# Substitutions in a nanobody against a DsrE family protein

An isoleucine stood at the heart of the site, on a helix carrying both acidic and basic side chains. It belonged to the target, a DsrE family protein from Thermodesulfobium, and the binder was a nanobody. All structures and binding outcomes were computed, with no experiment behind them.

Target sequence: MAKKAFIALTSGPDNPEKVIGAFIMANAAFAMDYEVTMWLQSGGVFTAVKGMFERITYKDYDPLEIYVKNFIEQGGKFYLCVCASKARNITEKDLVSNAQIVGAGRAMLDISESDLVMFY

Starting nanobody: QVQLVESGGGLVQAGGSLRLSCTASGYPIRHLTLAWYRQAPGKERELVAAITSDGNTNYADSVKGRFTISRDNTKNTVSLQMDSLKPEDTAVYYCNANYKFKYTGRTLNFWGQGTQVTVSS

The two are predicted to dock like this:
Amino acid sequence: MAKKAFIALTSGPDNPEKVIGAFIMANAAFAMDYEVTMWLQSGGVFTAVKGMFERITYKDYDPLEIYVKNFIEQGGKFYLCVCASKARNITEKDLVSNAQIVGAGRAMLDISESDLVMFY
Amino acid sequence: QVQLVESGGGLVQAGGSLRLSCTASGYPIRHLTLAWYRQAPGKERELVAAITSDGNTNYADSVKGRFTISRDNTKNTVSLQMDSLKPEDTAVYYCNANYKFKYTGRTLNFWGQGTQVTVSS
């Protein structure tokens, strides 16, 4: 049975180190054969927005863009908070693949089915 | 899904030129190291040329001065201009794109299907 990891991310362009740190852990989880879901709340919704995640960098860290593209390639799922998305005028057309806008009920379902849960 | 598709191979007489092109789909190349490898029958695959995301190039000694690698990040392509071709350049040429993550030891490593280059004497 595939193992499941759930990673919540609440920061975006305002805290690029935290954003990239969450993806470092997602990448490590993929290396351990976890299925990864990333829950994006508050500014974190921007990490799945085309044109936005490409600009998030921090010092000598790998740029967020390659992490986002790798996350998609590895079959990772982005779930964006509906409230945070509405507040920022984000709709499904703005998003990378494997991303969808959902409510807290979906997040709680995924948490309840996850073997690992991390909050950033 | 990432795909690398080579084109431009074919038959050419010695002393001639060919330009290979490789287009990536499903993944932007701007952060990747891009390379051309070749494999002649009965031989191991060998590096021909590489170009980093910063534009630094590296060539096998056997092709220096004759081959030029270039990249176009906006077209998502890497090219290999092959001049002064010799029969020993005959091989299947493969496009490669790779990246090594700093913290997890993970690598991305994508290969094309290959394109045949045949140089007749």

Numbering is sequential along each chain, with no antibody scheme. That isoleucine was target I66, and the binder reached the site through CDR1 and CDR3. Each mutant was made from the best design so far, called the template, and compared with it.

## P to D at position 28

Replacing P with D at CDR1 position 28 was predicted to weaken binding. The proline had rested against target K69, and the mutant could not be placed reliably. Repulsion from nearby target E65 may have outweighed any attraction to the lysine.

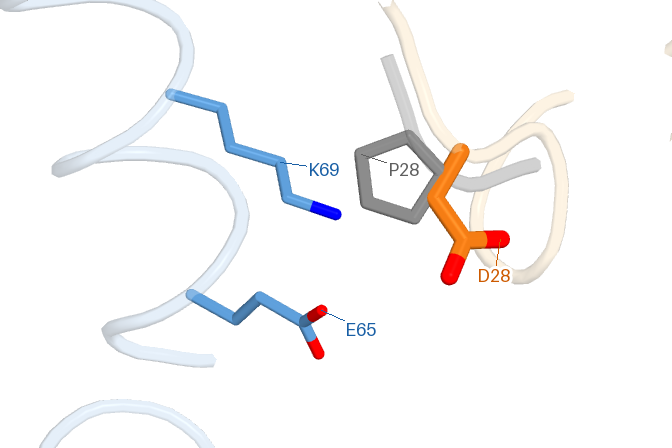
P to D at position 28 near E65 and K69, with the old side chain gray, the new one orange and target residues blue. Each close-up shows one of several predicted models, with close polar atoms joined by dashes; some don't hold up in repeat predictions, and the text doesn't count them.

## F to L at position 101

With F changed to L at CDR3 position 101, predicted binding was much weaker. The ring had nestled among target D62, I66, Y67 and N70. The mutant's placement was uncertain, but leucine probably lacked the broad, flat face to cover this patch.

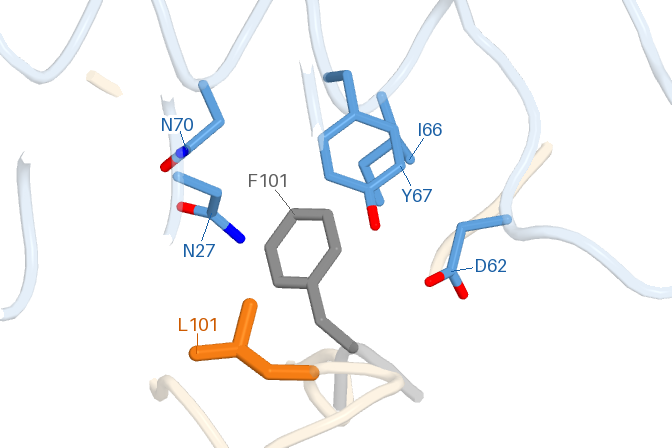
F to L at position 101, laid onto the earlier pose, with target N27, D62, I66, Y67 and N70.

## Y to M at position 99

The mutant with Y to M at CDR3 position 99 was predicted to bind far worse. Tyrosine had hydrogen-bonded to target D62 while lying against it and I66. Methionine has neither ring nor hydroxyl, and no dependable binding arrangement emerged.

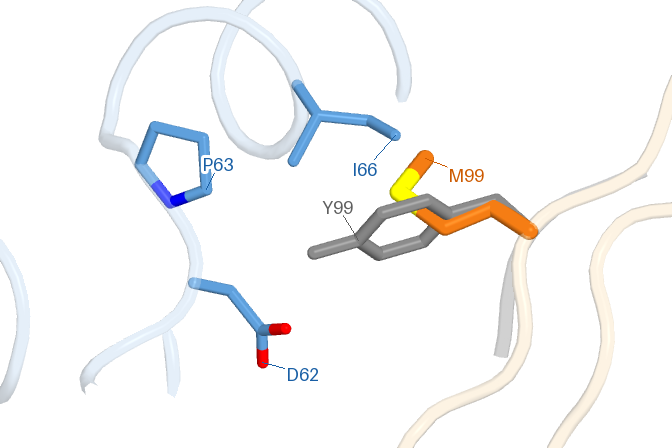
Y to M at position 99, laid onto the earlier pose, with target D62, P63 and I66.

## Y to L at position 99

Y to L at position 99 was predicted to be very harmful. Again the complex could not be modelled with confidence. Leucine cannot donate a side-chain hydrogen bond to target D62, and hydrophobicity alone seemed insufficient.

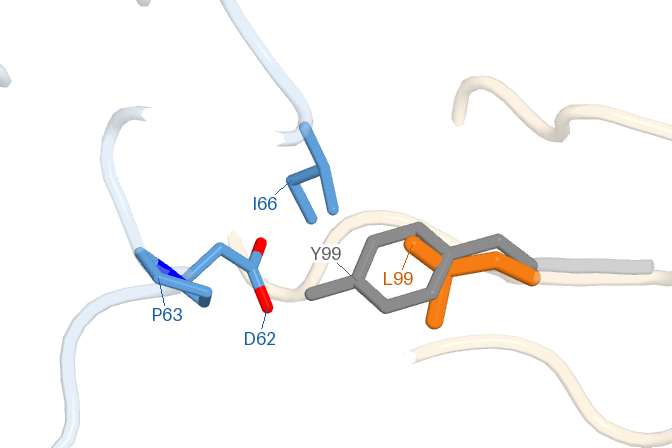
Y to L at position 99, with target D62, P63 and I66.

## T to I at position 104

Substituting I for T at CDR3 position 104 was predicted to improve binding, and this mutant became the template. Threonine had hydrogen-bonded to target N27 and touched A28. Isoleucine gave up that bond and settled against I24, N27 and Y67, suggesting that this partly hydrophobic spot rewarded nonpolar bulk. Meanwhile, binder R106 shifted from target N27 and A31 to N70 and Q74.

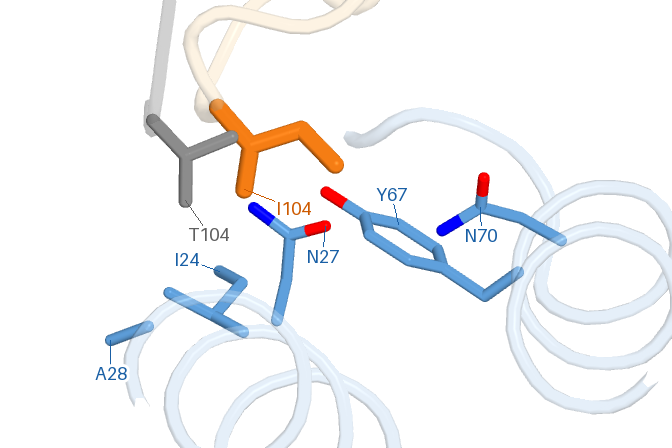
T to I at position 104, with target I24, N27, A28, Y67 and N70.

## F to H at position 101

Predicted binding fell sharply with F to H at position 101. No trustworthy placement was found. Histidine is aromatic but smaller and more polar, so together with the leucine result it suggested that target I66 and Y67 favored a large nonpolar ring.

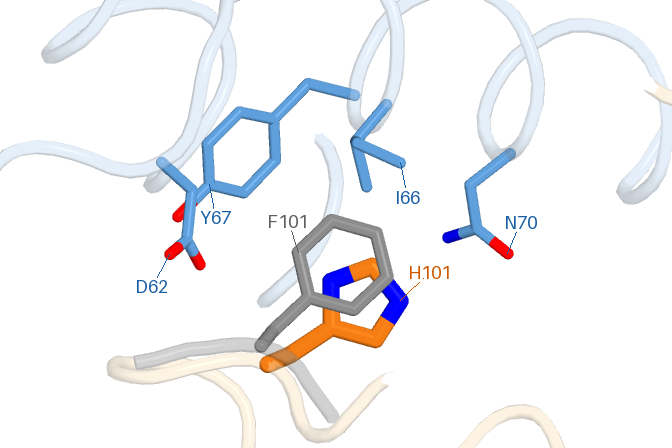
F to H at position 101, with target D62, I66, Y67 and N70.

## G to F at position 26

The mutant with G to F at CDR1 position 26 was predicted to bind better and became the template. Glycine had made no consistent contact. Phenylalanine lay against target K69 and I72, and its backbone hydrogen-bonded to K69. The ring probably helped by covering the isoleucine and the lysine's hydrocarbon stem.

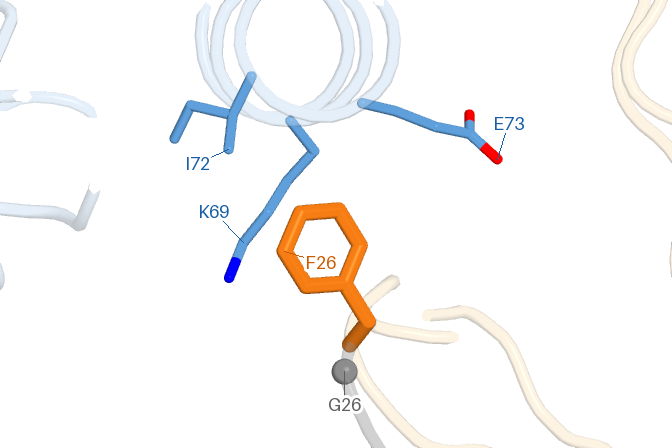
G to F at position 26, with target K69, I72 and E73.

## F to D at position 26 and K to Y at position 100

Combining F to D at position 26 with K to Y at CDR3 position 100 made predicted binding much weaker. The ring that had covered target K69 and I72 was gone, as was a lysine that had only grazed D62. The mutant's position was unresolved, and neither substitution could be blamed alone.

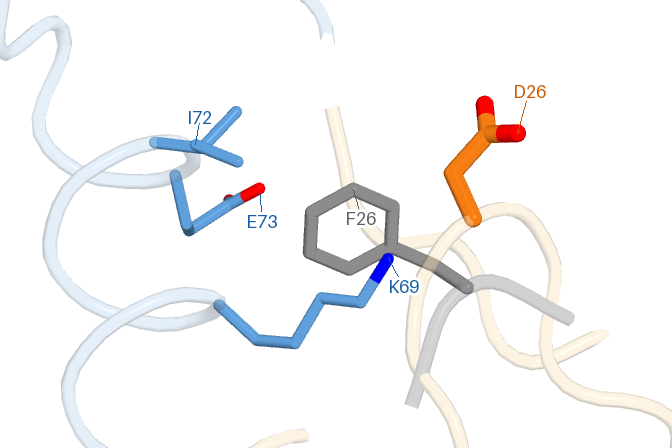
F to D at position 26, with target K69, I72 and E73.

## Y to P at position 27

Y to P at CDR1 position 27 was predicted to be harmful. Tyrosine had leaned on target I66 and K69, whereas proline only brushed K69. Binder F26 also lost target I72, and binder P28 lost K69, hinting that the tyrosine helped seat the loop.

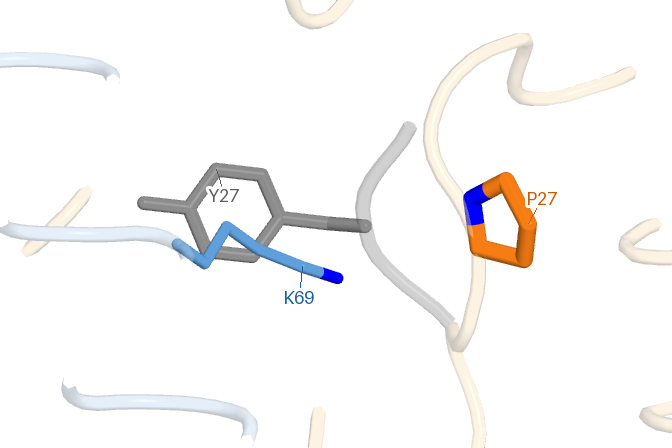
Y to P at position 27 beside target K69, with the old binder laid onto the new pose.

## Y to V at position 27 and R to M at position 30

A mutant pairing Y to V at position 27 with R to M at CDR1 position 30 was predicted to bind far worse. Valine touched target K69 but missed I66, and uncharged methionine lost arginine's salt bridge to E65. Binder F26 also stopped lying against target K69 and I72. Either substitution could have contributed.

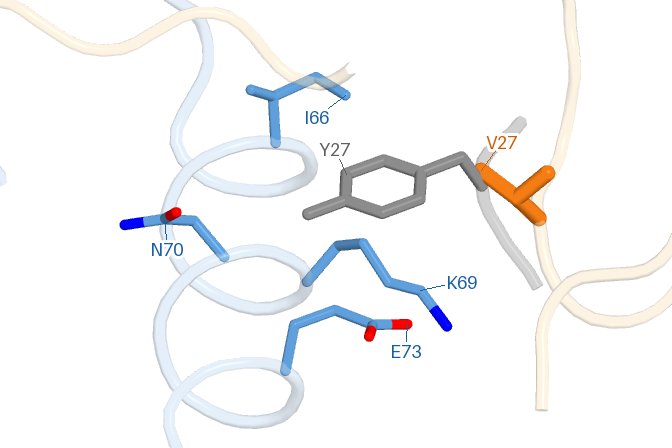
Y to V at position 27, with target I66, K69, N70 and E73.

## F to G at position 26 and R to S at position 30

Predicted binding was weaker with F to G at position 26 plus R to S at position 30. Glycine kept only slight contact with target K69 and none with I72, while serine skimmed E65 without a salt bridge. The earlier gain from F26 suggested that its removal explained at least part of the loss.

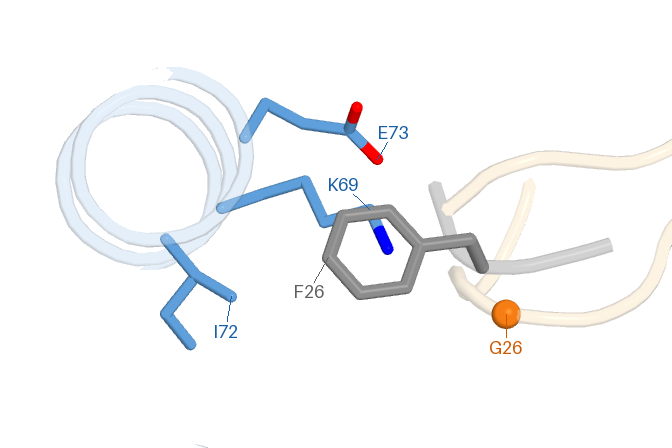
F to G at position 26, with target K69, I72 and E73.

## K to N at position 102 and R to H at position 106

In CDR3, K to N at position 102 together with R to H at position 106 was predicted to bind worse. Asparagine preserved lysine's hydrogen bonds to target D62 and the D60 backbone, and added another to D62. Histidine lost arginine's hydrogen bond to target N70 and its contact with Q74. Shorter reach at 106 or reduced positive charge may have mattered, but the substitutions were not separated.

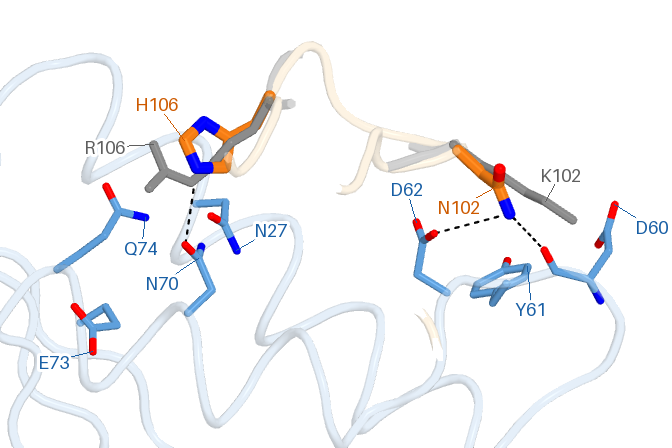
K to N at position 102 and R to H at position 106, with target residues including D60, D62, N70 and Q74.

## Y to R at position 99

Y to R at position 99 was predicted to be strongly harmful. Arginine formed a salt bridge with target D62 and still touched I66, yet binder F26 lost its hold on target K69 and I72. The local contacts did not explain the drop. With methionine and leucine also faring poorly, tyrosine's rigid shape and hydroxyl may both have mattered.

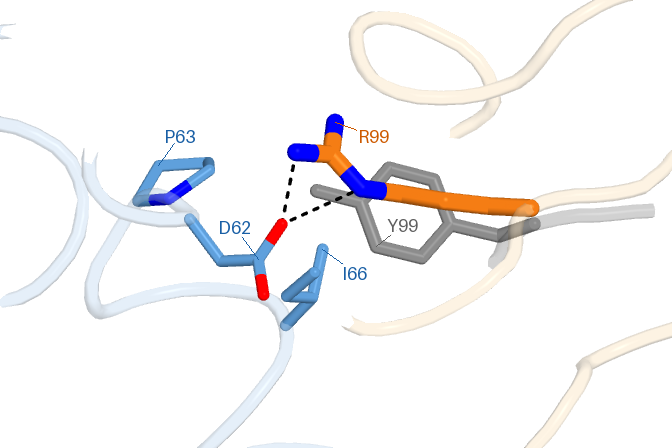
Y to R at position 99, with target D62, P63 and I66.

## P to N at position 28 and L to F at position 32

With P to N at position 28 and L to F at position 32, both in CDR1, the mutant was predicted to bind better and became the template. Proline had touched target E65 and K69. Asparagine left K69 and hydrogen-bonded to E65, which its neutral amide could do without the repulsion expected for aspartate. Phenylalanine pressed against target I66, which leucine had scarcely reached. The gain could not be assigned to either alone.

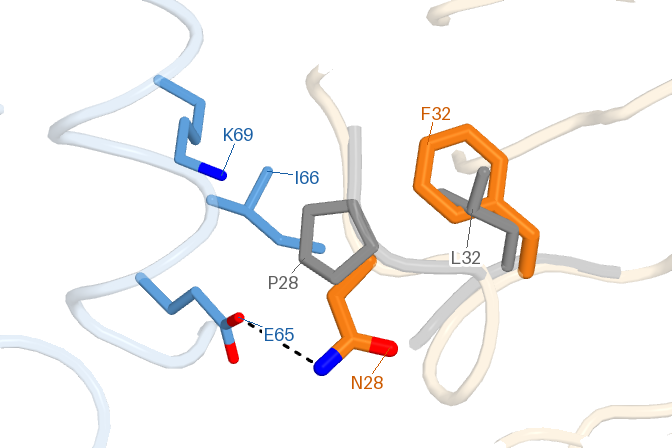
P to N at position 28 and L to F at position 32, with target E65, I66 and K69.

## Y to E at position 103

Y to E at CDR3 position 103 was predicted to be harmless, with binding about unchanged, and was not carried forward. Tyrosine had touched target Y61, while glutamate met I24 instead. The ring's contact therefore appeared dispensable.

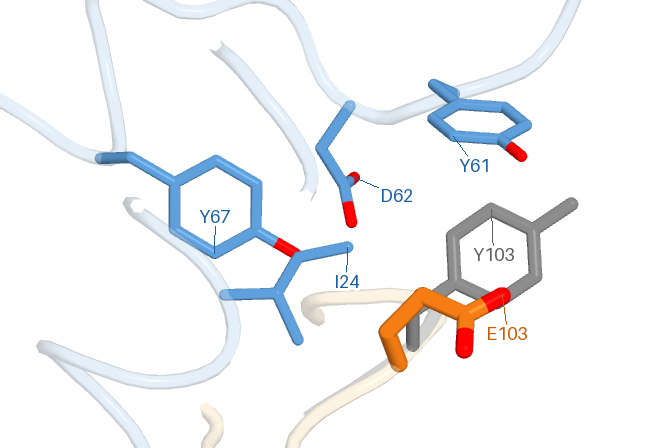
Y to E at position 103, with target I24, Y61, D62 and Y67.

## The final design

The best design carried G to F at position 26, P to N at position 28, L to F at position 32 and T to I at position 104. It was predicted to bind far better than the start, with moderate confidence in the modelled interface.

Final nanobody: QVQLVESGGGLVQAGGSLRLSCTASFYNIRHFTLAWYRQAPGKERELVAAITSDGNTNYADSVKGRFTISRDNTKNTVSLQMDSLKPEDTAVYYCNANYKFKYIGRTLNFWGQGTQVTVSS

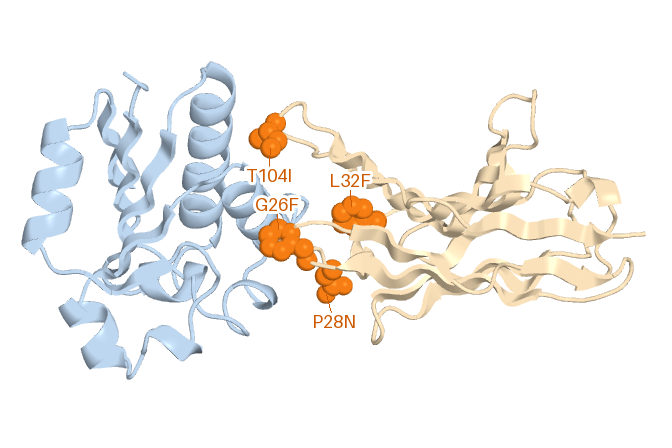
The final complex, with the target pale blue, the binder pale orange and side chains that differ from the start as orange spheres.

## What the target favored

The predictions favored aromatic side chains around target I66: binder Y99, which also hydrogen-bonded to target D62, binder F101 with its large nonpolar ring, and binder Y27. They also favored hydrophobic cover at the edges, with binder F26 on target K69 and I72, and binder I104 on target I24 and Y67.

Support was less direct for binder N28 and R30 as polar partners of target E65, binder F32 on target I66, and binder K102 and R106 near target D62 and N70, respectively, because these were only introduced or replaced in paired substitutions. Position 103 tolerated glutamate.

The predictions argued against aspartate at binder position 28, proline at 27, leucine or histidine at 101, and methionine, leucine or even a salt-bridging arginine at 99.